Student: What surface does this nanobody cover on its target, the LexA repressor DNA-binding domain-containing protein from Enterococcus?

The target sequence is: MPRKDRILLFIDEYMQAQGCAPTIREICANEEIKTTSLVYRHLLRLEKRGLIYRAYRFKSRSVRFTDEGKVYVKALRQALLADEKQTHANEE

The starting nanobody is: QLQLVESGGGLVQAGGSMRLSCAASRNIASDIVGWHRQAPGKQRELVAKIFSALITYADSVKGRFTISRDNTKNTVYLQMNSLKVEDTAVYYCAAYVFPEDAWYWGQGTQVTVSS

Tutor: A mostly helical surface, where the target's hydrophobic L9, F10 and Y14 lie alongside acidic E13 and E26, and the footprint continues over R25, A29, N30 and the loop residue E32. Numbering is sequential along each chain, with no antibody scheme. However plausible they look, the structures and binding effects here are computed rather than measured.

Student: Is the nanobody replacement pair L54F/F98D likely to harm binding?

Tutor: Yes, the predicted harm is large. The binder's L54, in CDR2, rests against target L9 and E13, while F98, in CDR3, lies against target F10, Y14 and E26. The variant cannot be placed reliably. Trading a ring for a negative charge beside target E26 is a plausible cause, but the two replacements are not separated here.

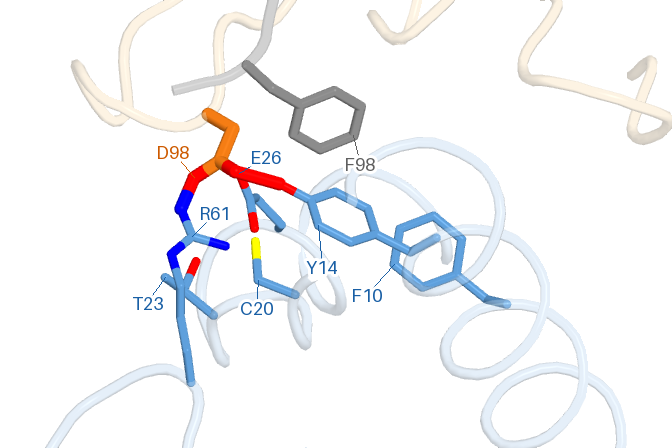
F98D is shown with target F10, Y14 and E26, the old side chain in gray, the new in orange and target residues in blue. Here and below, any dashes link polar atoms that lie close in one sampled model; a bond that most other predictions lack is treated as absent in the text.

Student: Is complex formation favoured or disfavoured by W103V?

Tutor: Disfavoured, by prediction. W103 in CDR3 covers target A29, whose small side chain leaves room for a broad ring. Valine may be too short to cover that spot, although its contacts are unknown because the variant's position is uncertain.

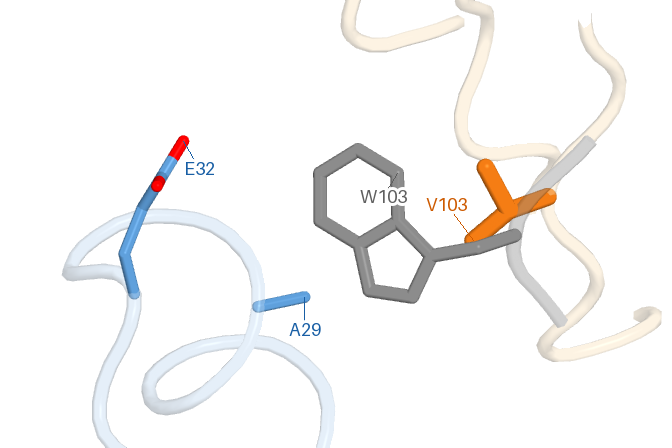
W103V is shown beside target A29 and E32.

Student: Would K49N/S52H/F98R be preferred over the starting design for engaging the target?

Tutor: No, the starting design is expected to bind far better. In its CDR2, K49 hydrogen-bonds to the backbone of target N30, and S52 to target E13. This design alters both donors and removes the F98 ring, and no dependable complex emerges. Any of the three could contribute.

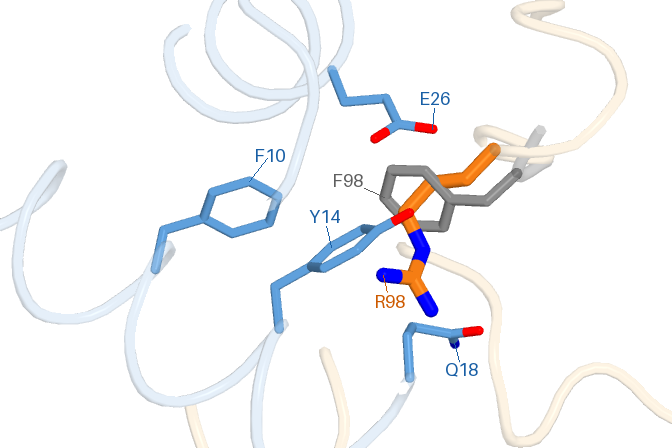
F98R is overlaid on the earlier design's pose, with target F10, Y14, Q18 and E26.

Student: Would K49R/L54F bind more weakly than the starting design, or more strongly?

Tutor: Much more weakly, the prediction says, and with no clear binding geometry. Arginine keeps the charge and phenylalanine the hydrophobicity, but both are bulkier. Perhaps space is limited where K49 meets target N30, or where L54 meets target L9 and E13.

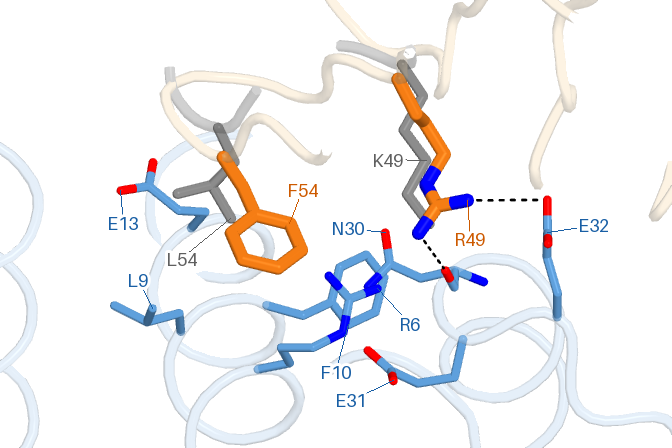
K49R and L54F are shown with target residues including L9, F10, E13 and N30.

Student: Is D101E bad news for binding?

Tutor: Yes, binding is predicted to weaken. D101 in CDR3 sits against target R25 and forms a salt bridge with it. Glutamate keeps the bridge but loses the packing, and the binder's Y96 loses contact with target E26. The extra methylene seems to spoil the spacing even though the charge is unchanged.

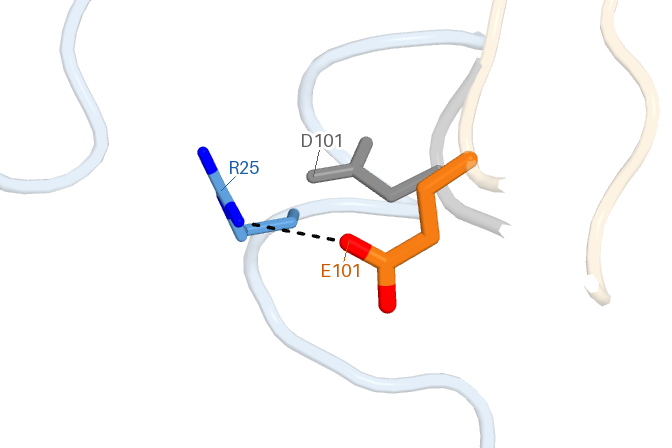
D101E is shown with target R25.

Student: Is S30K/A53G/I55R likely to be harmful?

Tutor: No, it is predicted to help, and this becomes the best design so far. In CDR1, S30 only grazes target Q18, whereas K30 makes a backbone hydrogen bond to it. In CDR2, G53 keeps alanine's backbone bond to target E13, and R55 forms a salt bridge with target E84 where isoleucine has no lasting partner. The binder's L46 also meets target E32. The new polar contacts may explain the gain, but no single replacement can take the credit.

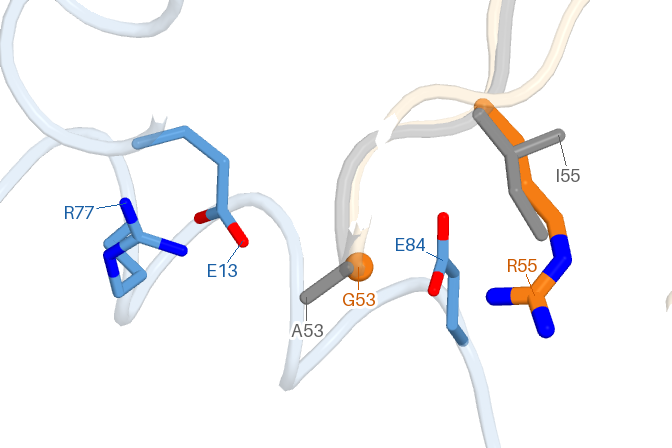
A53G and I55R are shown with target E13, R77 and E84.

Student: Does adding A29G/E100D favour or disfavour the complex?

Tutor: It favours the modelled complex, so both replacements are carried forward. Neither binder position, 29 in CDR1 or 100 in CDR3, touches the target steadily before or after. Elsewhere, K30 loses its bond to target Q18, and the binder's L46 and Y96 lose their packing with target E32 and E26, respectively. The contacts do not explain this gain.

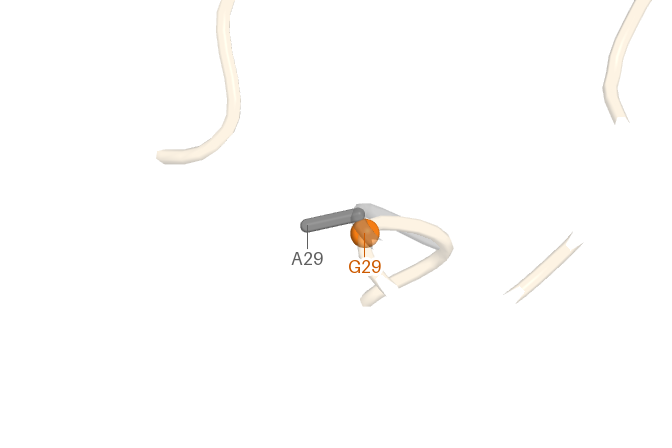
The binder's A29G is shown, with no target residue close enough to draw.

Student: Would L54M/R55M be preferred over the best design so far?

Tutor: No, its predicted binding is far worse. M54 keeps leucine's contact with target L9 but exchanges target E13 for F10. R55 by now only brushes target L80 and E84, and M55 has no steady partner. The framework's H36 also stops packing against target E32. Altered packing at 54, the loss of positive charge near an acidic surface, or both could be responsible.

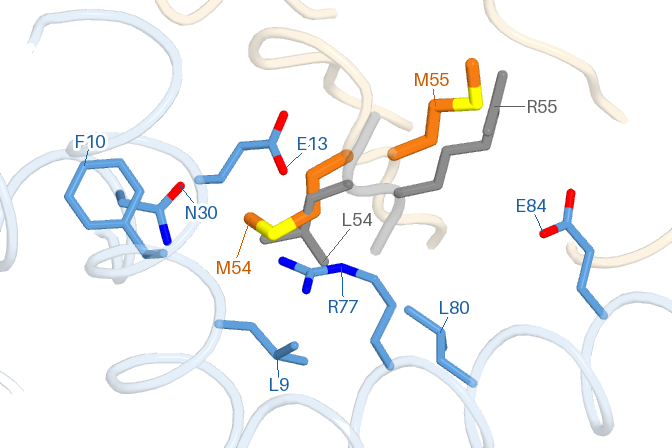
L54M and R55M are shown with target residues including L9, F10, E13, L80 and E84.

Student: Would G53R/R55P bind more weakly or more strongly?

Tutor: Probably neither; the predictions are roughly equal, and the pair is not kept. R53 bonds to target E13 through its backbone, as glycine does, so that contact needs no particular side chain. P55 skims target L80 and E84 much as arginine does, which suggests that the charge at 55 is dispensable, unless R53 compensates. K49 also gains a salt bridge with target E32.

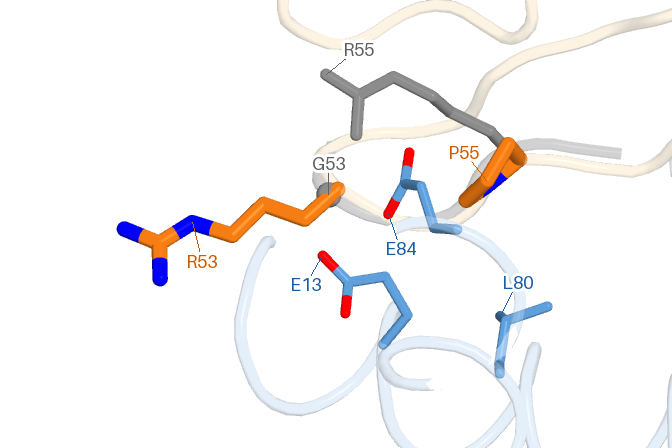
G53R and R55P are shown with target E13, L80 and E84.

Student: Is F51Y/F98Y bad news for binding?

Tutor: Yes, very bad news in the prediction, although each ring gains only a hydroxyl. In CDR2, Y51 retains phenylalanine's contacts with target F10, E13 and Y14 and adds a hydrogen bond to target Q18. Y98 keeps target E26 but leaves F10 and Y14 for T23. Elsewhere, K30 regains its bond to target Q18, and the binder's I32 reaches target A29. The lost aromatic packing may outweigh these additions, though neither tyrosine is tested alone.

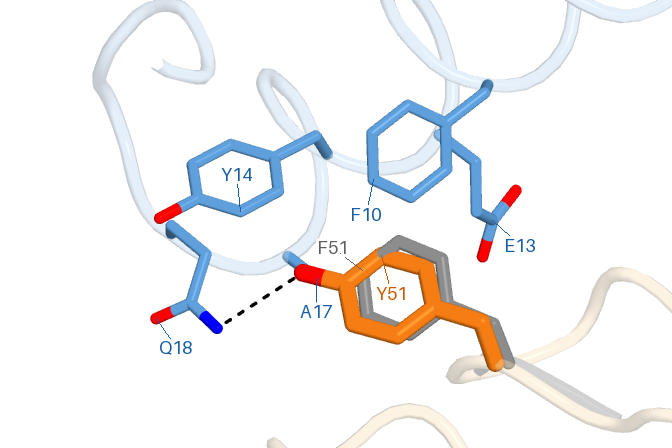
F51Y is shown with target F10, E13, Y14, A17 and Q18.

Student: Is K49T/F98V likely to harm binding?

Tutor: Yes, severe harm is expected, and the variant has no trustworthy placement. Threonine is probably too short to reach the backbone of target N30 as K49 does, and valine offers much less surface than F98 to target F10, Y14 and E26.

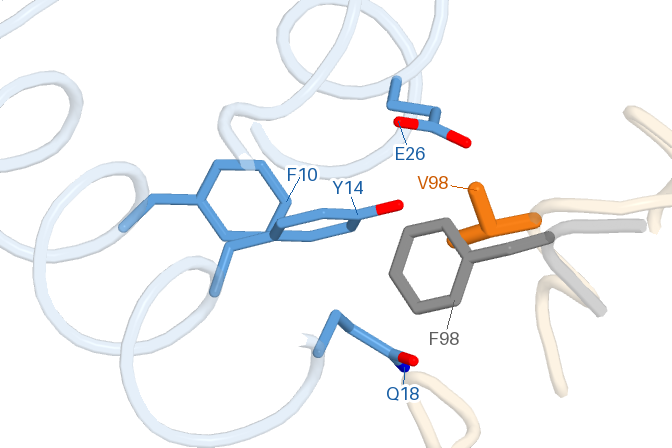
F98V is overlaid on the earlier design's pose, with target F10, Y14, Q18 and E26.

Student: Is complex formation favoured or disfavoured by K49T/F98K/D101Y?

Tutor: Strongly disfavoured, as computed. The design gives up the lysine that bonds to target N30, the ring against target F10 and Y14, and the acid paired with target R25. What the new side chains touch is unresolved, but disturbing three contact sites together could well account for the drop.

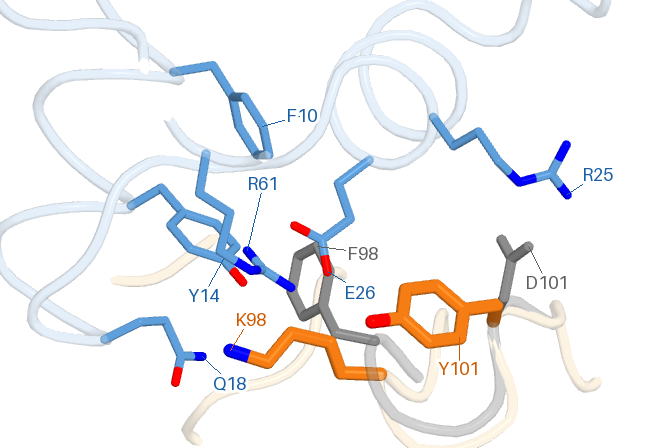
F98K and D101Y are overlaid on the earlier design's pose, with target residues including F10, Y14, R25 and E26.

Student: Would F51L be preferred for engaging the target?

Tutor: No, the best design so far is predicted to bind better. Leucine still meets target F10 and E13 but loses Y14, while K30 regains its bond to target Q18. This single replacement suggests that hydrophobicity alone is not enough at 51, and that the ring's reach matters.

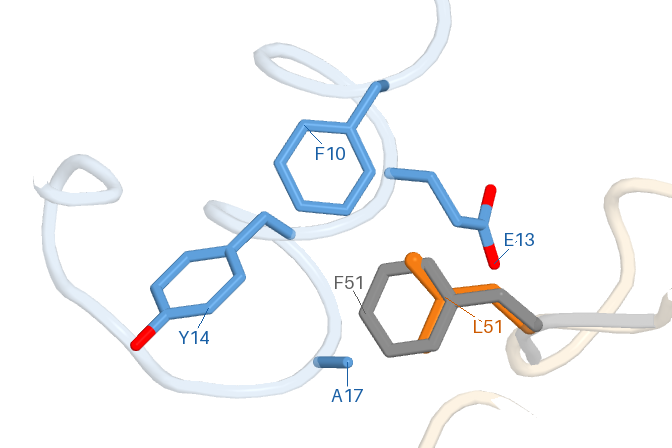
F51L is shown with target F10, E13, Y14 and A17.

Student: Would F51R/L54V/R55K bind more weakly or more strongly?

Tutor: Far more weakly, by prediction, with no reliable arrangement of the complex. R51 puts a charge where a ring meets target F10 and Y14, and V54 shortens the side chain facing target L9. These look more costly than K55, which preserves the charge at a marginal contact, but that is an inference.

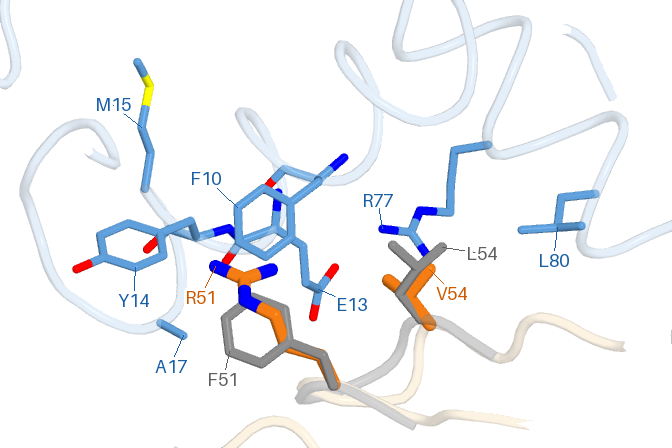
F51R and L54V are overlaid on the earlier design's pose, with target residues including F10, E13 and Y14.

Student: Is F98R on its own bad news for binding?

Tutor: Yes, modelled binding is weaker. Arginine hydrogen-bonds to target Y14 and Q18 and lies against E26, forming a salt bridge. However, it loses phenylalanine's packing with target F10 and Y14 and comes near the positive target R61. The new polar bonds apparently do not repay those costs.

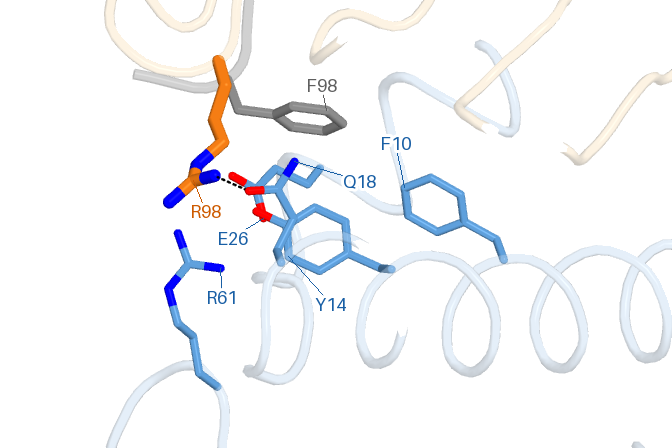
F98R is shown with target F10, Y14, Q18, E26 and R61.

Student: Is P99R likely to be harmful?

Tutor: No, it is predicted to be beneficial, and it is kept. Neither proline nor arginine at this CDR3 position holds a steady contact with the target, but K30 recovers its backbone bond to target Q18. That bond also appears in poorer designs, so it is not a sufficient explanation. A freer loop or added positive charge near an acidic surface might contribute.

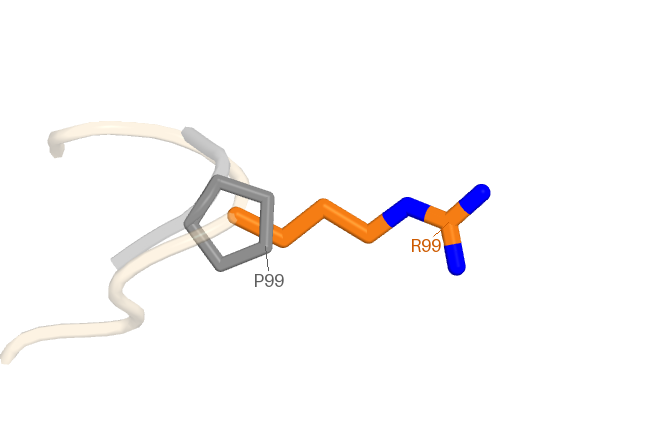
P99R is shown, with no target residue close enough to draw.

Student: Which design is best overall?

Tutor: The one carrying A29G/S30K/A53G/I55R/P99R/E100D. It is predicted to bind far better than the start, and its interface is modelled with confidence.

Its sequence is: QLQLVESGGGLVQAGGSMRLSCAASRNIGKDIVGWHRQAPGKQRELVAKIFSGLRTYADSVKGRFTISRDNTKNTVYLQMNSLKVEDTAVYYCAAYVFRDDAWYWGQGTQVTVSS

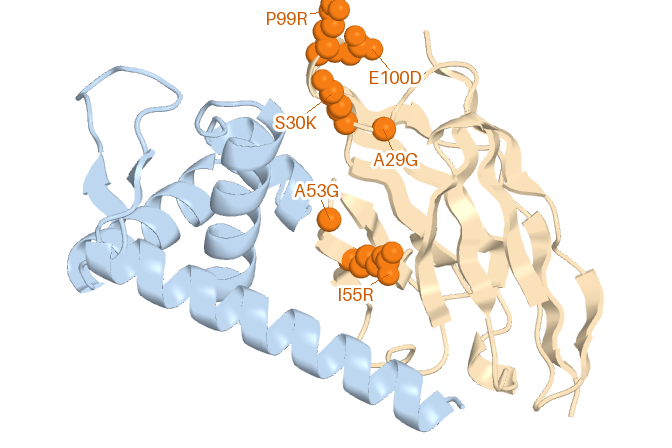
The whole final complex is shown with the target in pale blue, the binder in pale orange and the side chains that differ from the start as orange spheres.

Student: What does this target want from a binder?

Tutor: The predictions favour phenylalanines at binder positions 51 and 98 against target F10 and Y14, a short acid at 101 for target R25, and tryptophan at 103 over target A29 and E32. Single replacements support each of these. They also favour keeping L54 against target L9, K49 bonded to target N30 and S52 bonded to target E13, though that evidence comes from combined replacements. The binder's I32, H36 and Y96 add contacts but are untested.

The predicted gains come from the loop positions around this core, where side chains have little or no hold on the target to begin with. Within the core, the predictions argue against shrinking the rings or replacing them with charges, and against assuming that a conservative change, such as added hydroxyls or a longer acid, is safe.